The target is a bacterial 4a-hydroxytetrahydrobiopterin dehydratase.

Target sequence: MAEKKNDIVLTADQIEAALKELPGWEVRDGWLRRKYVTPGWPHTLMLTNAIGYVAEAAWHHPDLELGYAQVVVKIQTHRVHSITDSDVALAKQIEVVAMWKPESGSPLEGFPKNWVR

Starting minibinder sequence: GIPELSPEDEATMRRILREILRNLPFLKPPNPKPVITKEPDPDVPPGILPIIQLELPEGQPPSEPPKEINVYKEGDDFRAKIRFPYDQ

Predicted complex (target, then binder):
Amino acid sequence: MAEKKNDIVLTADQIEAALKELPGWEVRDGWLRRKYVTPGWPHTLMLTNAIGYVAEAAWHHPDLELGYAQVVVKIQTHRVHSITDSDVALAKQIEVVAMWKPESGSPLEGFPKNWVR
Amino acid sequence: GIPELSPEDEATMRRILREILRNLPFLKPPNPKPVITKEPDPDVPPGILPIIQLELPEGQPPSEPPKEINVYKEGDDFRAKIRFPYDQ
Repeated sequence: MAEKKNDIVLTADQIEAALKELPGWEVRDGWLRRKYVTPGWPHTLMLTNAIGYVAEAAWHHPDLELGYAQVVVKIQTHRVHSITDSDVALAKQIEVVAMWKPESGSPLEGFPKNWVR
Repeated sequence: GIPELSPEDEATMRRILREILRNLPFLKPPNPKPVITKEPDPDVPPGILPIIQLELPEGQPPSEPPKEINVYKEGDDFRAKIRFPYDQ
């Protein structure tokens, strides 16, 4: 087994700074959390797969809660029961993927109705 | 006492689990064995029982994170919690 890099546990000030870059995310009960609302069950499954893709590629996995039209993401480094720099890095990538939309003026029109939020 | 799981709700919860396993390949364990559990789960709101739970097979030390799926009903809504409790 390859030697694992030491976990870098974030201080309260570092978490506060990270949250300023992660609108919609919060810390509660020691978990970095985000609730995404989707248009419905098929999109809930699509978003969950996209999050799974990111988590597998990063080999760092969040806990997830699926409802009909929502995905709740909870991130923590379980071996230290704390929020680490890896958790923030994962949250940032999940946010980029989940909230991606075509820019104004793009030839991509975007989803025609309410999208992930 | 512990609330009984109606046959309709059990069928719905088992269908949700099958849809998750069919559509989310990063969650599919090699030999799924769903069980109904009547014990508390700290990641499910208190008082929500029973749960249909999928656990990875036992018998090996954790060398990679296990995947655990708990399907439950909260009010009129069905939810699925997915956990990776061994992230080491």

Every structure described here, and every gain, loss or lack of change in binding, is a computational estimate rather than a measurement.

## Trial 1: F26L and K81L

In the starting binder, loop residue Phe26 rests against the target's Thr48, Gly52 and Glu56. Lys81, on strand 4, touches target Glu65 but lies near the like charge of target Lys74. Making both leucine is predicted to impair binding. Leu26 keeps only Glu56, Leu81 hardly reaches the target, and binder Phe84 loses a backbone hydrogen bond to target Asp63. Either edit could be responsible.

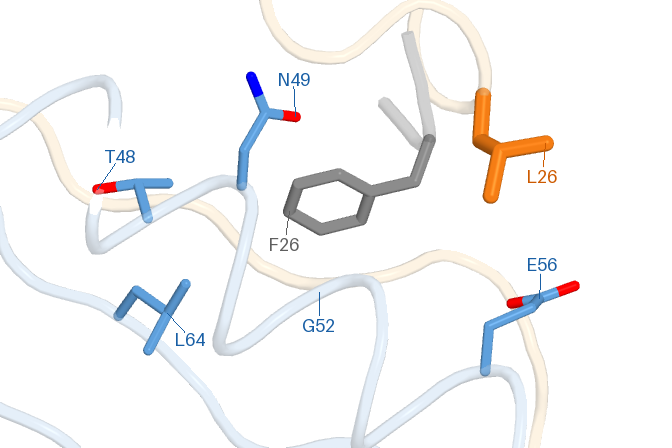
F26L near target Thr48, Gly52 and Glu56, with the old side chain gray, the new one orange and target residues blue. These views use one predicted model apiece and draw its polar contacts as dashes; some don't hold up in repeat predictions, and the text doesn't count them.

## Trial 2: L24W and R79N

The binder's loop residue Leu24 sits against target Leu45, Thr48 and Asn49, while Arg79 on strand 4 forms a salt bridge with target Glu65. Predicted affinity falls sharply. Trp24 contacts target Thr48, Gly52 and Leu64, and Glu65 loses both the salt bridge and a hydrogen bond from binder Tyr72. Extra bulk and lost polar pairing may both contribute.

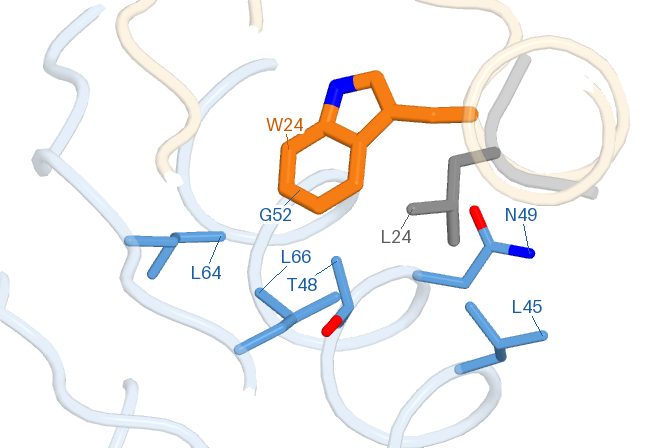
L24W among target Leu45, Thr48, Asn49, Gly52 and Leu64.

## Trial 3: R79E and D87F

Binder Arg79, the partner of target Glu65, reverses its charge, and loop residue Asp87, which skims target Trp59 through His61, His78 and Arg79, becomes aromatic. The variant ranks worse. Neither new side chain makes much contact, and the salt bridge disappears, as do hydrogen bonds from binder Tyr72 and Pro85. Repulsion between Glu79 and Glu65 is a plausible contributor.

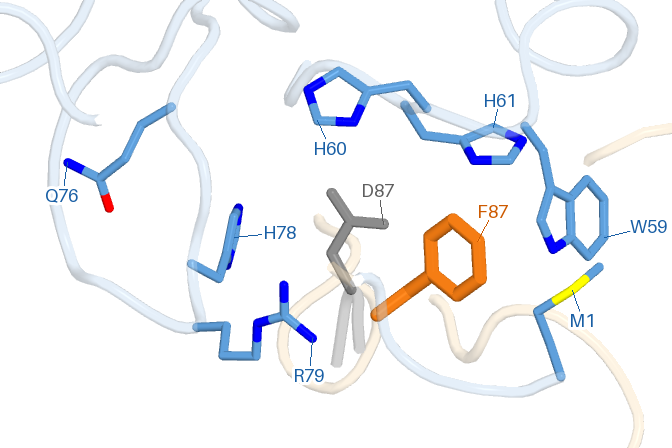
D87F near target Trp59, His60, His61 and His78.

## Trial 4: E19D and R79K

Both edits shorten a binder side chain while preserving its charge. Glu19 on helix 1 hydrogen-bonds to target Trp41, and Arg79 pairs with target Glu65. Together the edits are predicted to improve binding, and this design becomes the current lead.

Lys79 retains the salt bridge. Asp19 keeps the hydrogen bond and also settles against target Trp41 and Leu45. Binder Phe84 gains target Leu64, although Leu24 and Phe26 give up some packing. The shorter acid may let the helix sit closer, but its effect is not isolated.

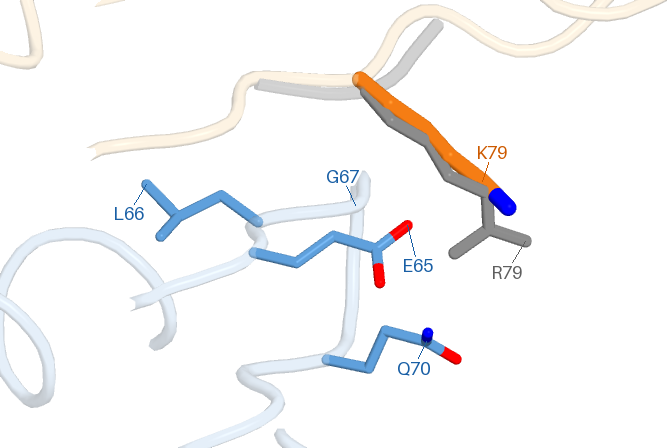
R79K beside target Glu65, Leu66 and Gly67.

## Trial 5: I82V and R83K

On the binder's strand 4, Ile82 pairs its backbone with target Leu64 and lays its side chain against Leu64 and Leu66. Its neighbour Arg83 only grazes target Asp63. Predicted affinity falls relative to the current lead. Val82 keeps the backbone bond but loses the packing, while Lys83 gains contact with Asp63. The binder's Lys79 salt bridge and Phe84 contact with Leu64 also go, so the cost may be spread over several positions.

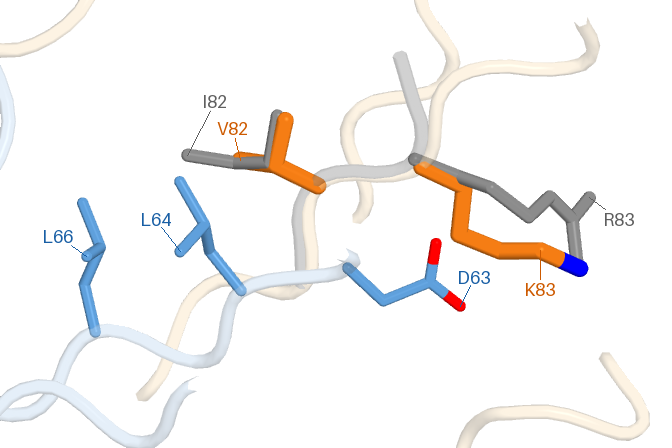
I82V and R83K with target Asp63, Leu64 and Leu66.

## Trial 6: L24Y and K79L

In the current lead, Leu24 touches target Thr48 and Lys79 pairs with target Glu65. The edited design ranks far worse. Tyr24 hydrogen-bonds to the target backbone at Thr48 and Gly52, and binder Lys81 takes over the salt bridge. However, binder Phe26 loses target Gly52, and Ile82 loses target Leu64. As with tryptophan, a large ring at position 24 may disturb nearby packing, though both trials also remove the charge at 79.

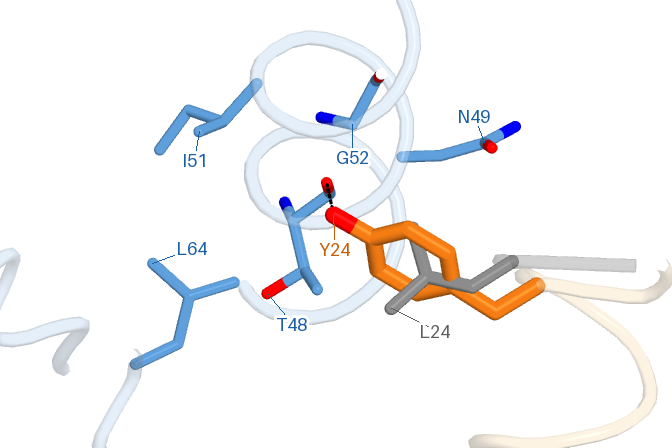
L24Y near target Thr48, Asn49 and Gly52.

## Trial 7: I82V and Y86H

Binder Ile82 contacts target Leu64 and Leu66, and Tyr86, in the terminal loop, lies against target Glu56, Trp59 and His61. Predicted affinity is essentially unchanged, and the current lead stays. His86 touches target His78 instead, Val82 again loses its packing, and the Lys79 salt bridge goes. Those losses appear tolerable here, unless His86 compensates for them.

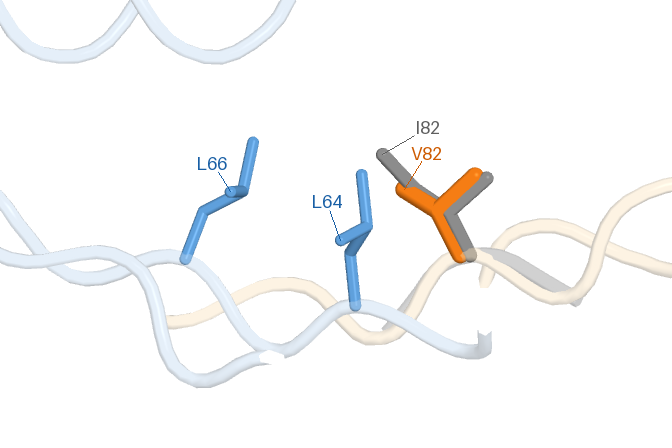
I82V beside target Leu64 and Leu66.

## Trial 8: Y86M and Q88T

Binder Tyr86 covers target Glu56, Trp59 and His61, while the last residue, Gln88, hydrogen-bonds to the His61 backbone. The variant ranks about level with the current lead and is not kept. Met86 only brushes His61, and Thr88 has no lasting contact, suggesting that these particular tail interactions are dispensable.

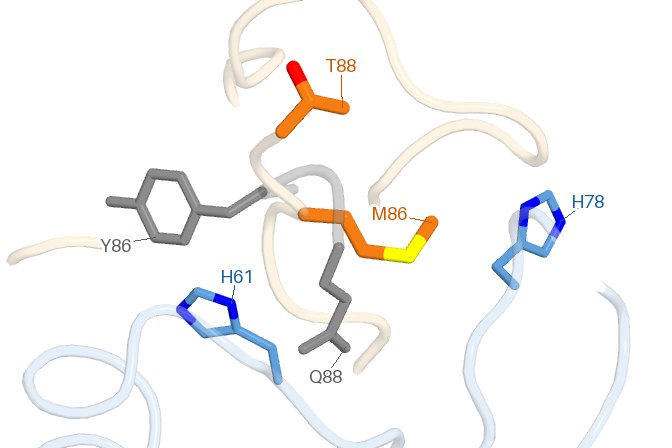
Y86M and Q88T near target His61 and His78, with the old binder overlaid on the new pose.

## Trial 9: F78R and Q88S

Phe78, on the binder's strand 4, lies at the fringe of target Leu66, Gly67 and Tyr68, and Gln88 bonds to the backbone of target His61. The pair is predicted to impair binding severely. Arg78 stays peripheral, and Ser88 just reaches target Arg79. Contacts shift around helix 1, where binder Asn23 loses its backbone hydrogen bond to target Asn49. Since trial 8 tolerates losing Gln88, one inference is that Phe78 supports the binder's own fold.

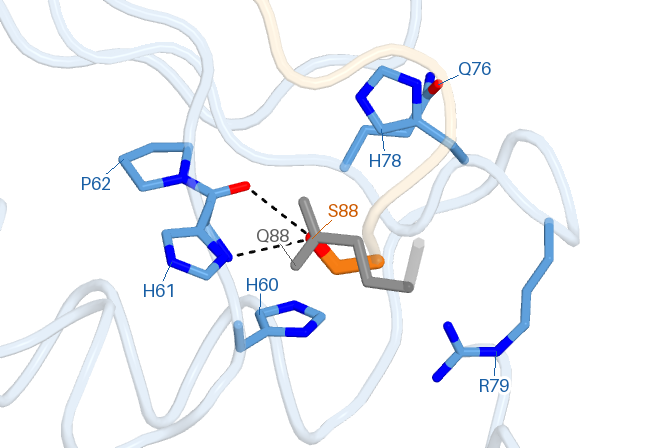
Q88S near target His60, His61 and Arg79.

## Trial 10: I20F and I82M

Binder Ile20, on helix 1, and Ile82 both meet target Leu66, with Ile82 also touching Leu64. Predicted affinity falls steeply. The variant cannot be placed reliably on the target, so its contacts are unknown. A ring and a longer, flexible chain may fit poorly where compact, branched residues converge.

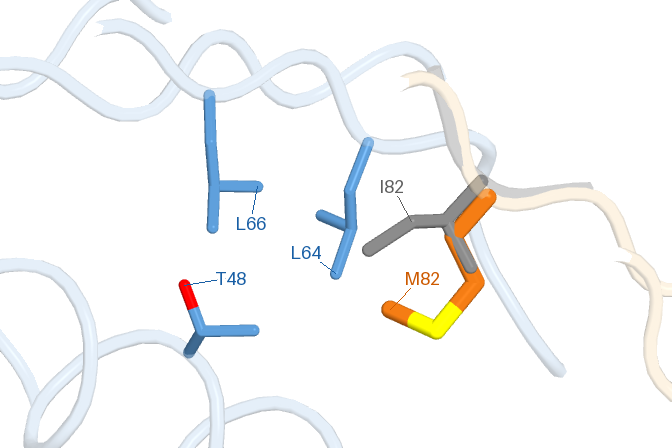
I82M with target Thr48, Leu64 and Leu66.

## Trial 11: L24F and I82E

These edits replace binder Leu24, against target Thr48, and Ile82, against target Leu64 and Leu66. The result ranks far worse, again without a trustworthy bound arrangement. Burying a carboxylate among leucines would be costly, and another aromatic residue at position 24 may add to the problem.

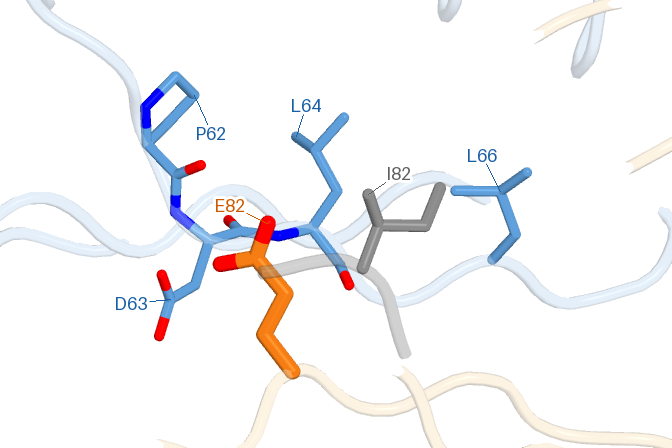
I82E near target Leu64 and Leu66, with the variant overlaid on the earlier design's pose.

## Trial 12: F26V and P65A

Binder Phe26 touches target Gly52 and Glu56, whereas Pro65, in another loop, has no persistent target contact. Predicted affinity rises, and both edits join E19D and R79K in the current lead. Val26 touches only Glu56, and Ala65 remains out of contact. The contacts do not explain the gain, which might come from how either loop settles.

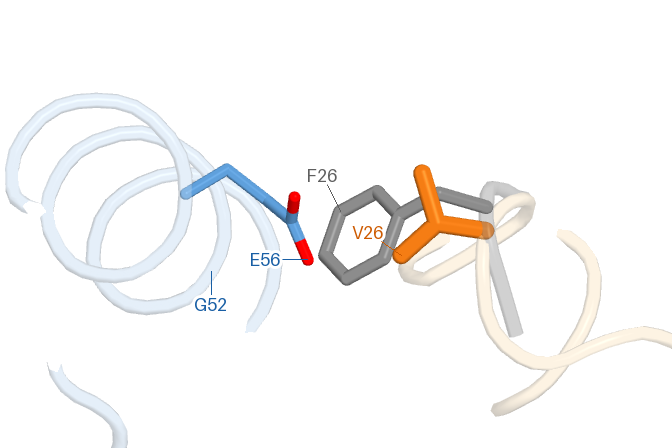
F26V beside target Gly52 and Glu56.

## Trial 13: L5I and N70S

Neither Leu5, in the binder's opening loop, nor Asn70, on strand 3, steadily touches the target. Changing them is predicted to impair binding greatly. Both replacements stay off the interface, and binder Phe84 gains contact with target Gly52. Nothing in these contacts accounts for the drop, though an effect on the binder's fold is possible.

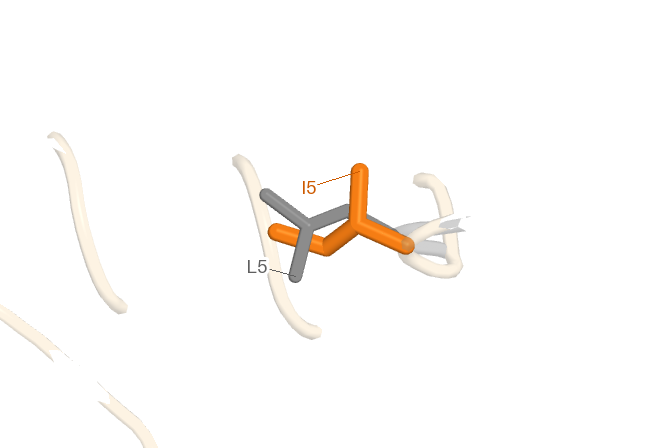
L5I, with no target residue near enough to draw.

## Trial 14: D19E and A65P

Both binder positions return to their starting residues. Asp19 hydrogen-bonds to target Trp41 and nestles against Trp41 and Leu45, while Ala65 has no regular target partner. This design ranks worse. Glu19 preserves the hydrogen bond but loses the packing, and Pro65 adds no contact. Looser helix packing or a more constrained loop could be the cause.

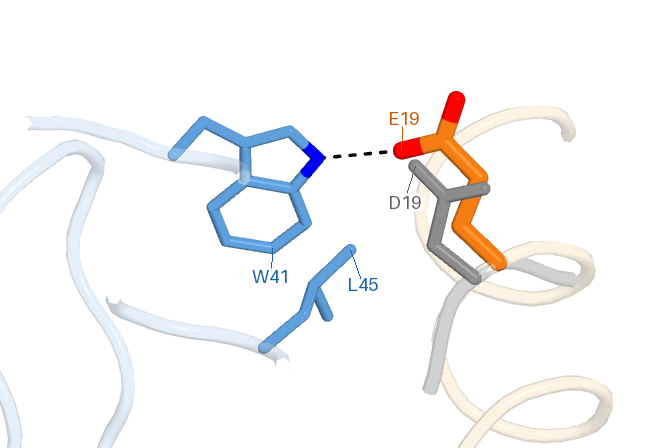
D19E beside target Trp41 and Leu45.

## Trial 15: D19E and Y72F

Binder Asp19, against target Trp41 and Leu45, is lengthened again, and Tyr72 on strand 3 loses the hydroxyl that bonds to target Glu65. Predicted affinity holds roughly steady, and the current lead is retained. Phe72 loses contact, so that bond seems optional. Glu19 keeps its hydrogen bond and this time touches Leu45, which cautions against blaming trial 14 on glutamate alone.

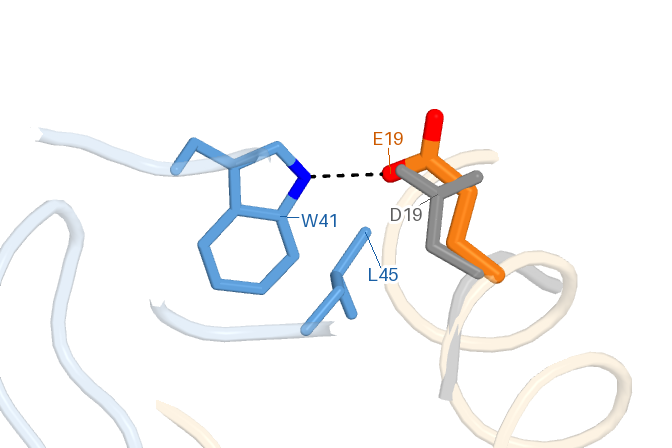
D19E with target Trp41 and Leu45.

## Trial 16: Q53T and F78Y

Gln53, on the binder's strand 2, is off the interface, and Phe78 only skims target Leu66, Gly67 and Tyr68. The edits are predicted to impair binding. Contacts remain as before and offer no explanation. If Phe78 does support the fold, an added hydroxyl could be unwelcome, but Thr53 may equally be responsible.

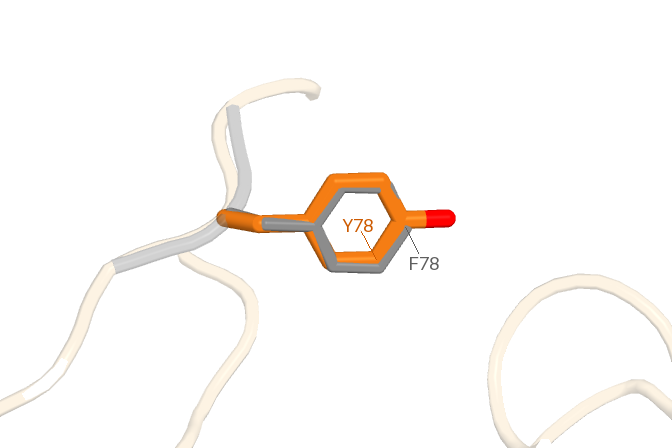
F78Y, with no target residue close enough to show.

## Trial 17: F84T and D87L

In the binder's terminal loop, Phe84 lies against target His61 and Leu64, and Asp87 against target His78. Predicted affinity falls a long way. Thr84 scarcely reaches His61, and binder Asn23 loses its bond to target Asn49, although Leu87 gains packing and a backbone hydrogen bond at His61. A small polar residue probably cannot fill the space left by the phenyl ring.

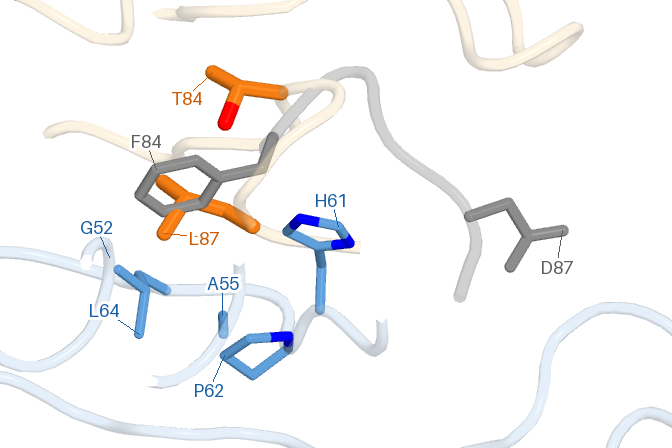
F84T and D87L near target His61 and Leu64, with the old binder overlaid on the new pose.

## Trial 18: I36V and Y86R

Ile36, on the binder's strand 1, makes no stable target contact, while Tyr86 rests on target Trp59 and His61. The variant ranks worse. Neither new residue engages the target. Methionine at 86 gives up similar packing without penalty in trial 8, so arginine's charge or an internal effect of Val36 seems a likelier cause.

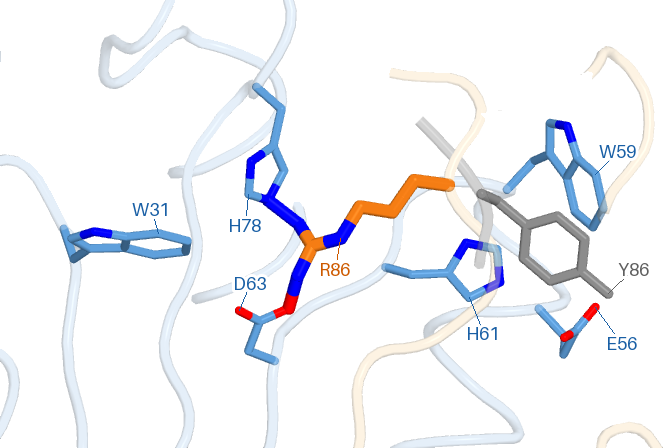
Y86R near target Glu56, Trp59 and His61.

## Trial 19: N23L and Q88L

Asn23, on the binder's helix 1, touches target Leu45 and makes a backbone hydrogen bond to target Asn49. Gln88 in the current lead touches target His60. With leucine at both positions, predicted affinity falls. Leu23 preserves both interactions, while Leu88 loses His60. Exposed hydrophobic surface may be unfavorable, but the contacts leave the cause uncertain.

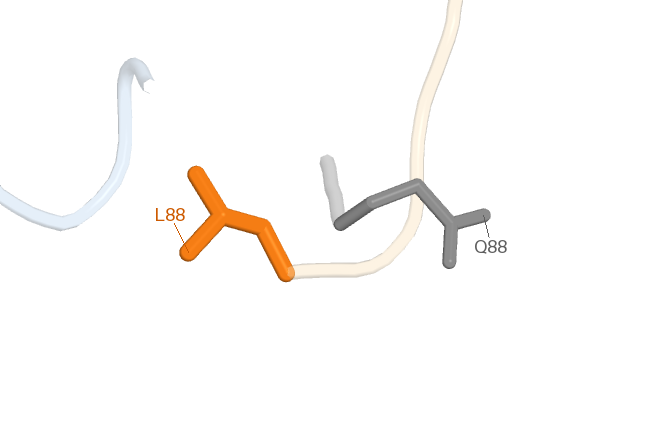
Q88L, with the old binder overlaid on the new pose and no target residue near enough to draw.

## What this target wants from a binder

The best design comes from trial 12 and carries E19D, F26V, P65A and R79K. It ranks far better than the start, and its interface is predicted with confidence.

Final sequence: GIPELSPEDEATMRRILRDILRNLPVLKPPNPKPVITKEPDPDVPPGILPIIQLELPEGQPPSEAPKEINVYKEGDDFKAKIRFPYDQ

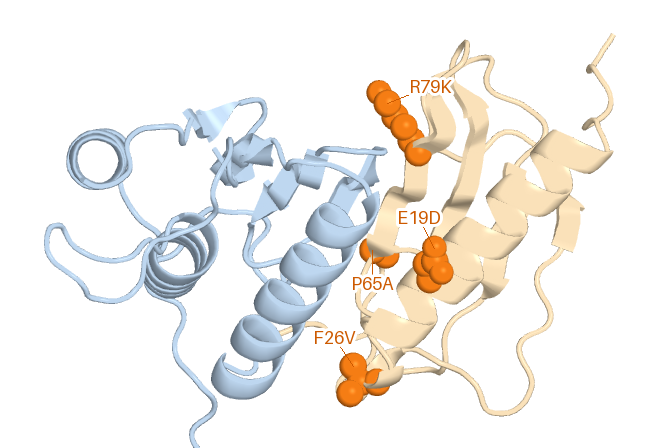
The final complex, with the target pale blue, the binder pale orange and side chains that differ from the start as orange spheres.

The predictions favor a binder strand that pairs with the target's strand, through backbone bonds from Ala80 to target Leu66 and from Ile82 to target Leu64. Around those leucines, they favor branched hydrophobic residues at binder positions 20 and 82 and a phenyl ring at 84. Along the target's helix, the preferred binder has an acid at 19 for Trp41 (aspartate in the best design), asparagine at 23, leucine at 24 and a compact valine at 26.

Near target Glu65, designs with a positive residue at binder position 79 fare best, although that salt bridge is not a steady feature of the final model. There, binder Tyr72 and Lys81 meet Glu65, and Arg83 pairs with target Asp63. The Tyr72 hydroxyl appears dispensable, and tail positions 86 and 88 accept some substitutions.

The predictions disfavor aromatic residues at 20 and 24, methionine or glutamate at 82, a small polar residue at 84, and a neutral or acidic residue at 79. They also suggest care with Phe78 and with positions away from the interface. Because the edits all come in pairs, each preference for a single position remains an inference.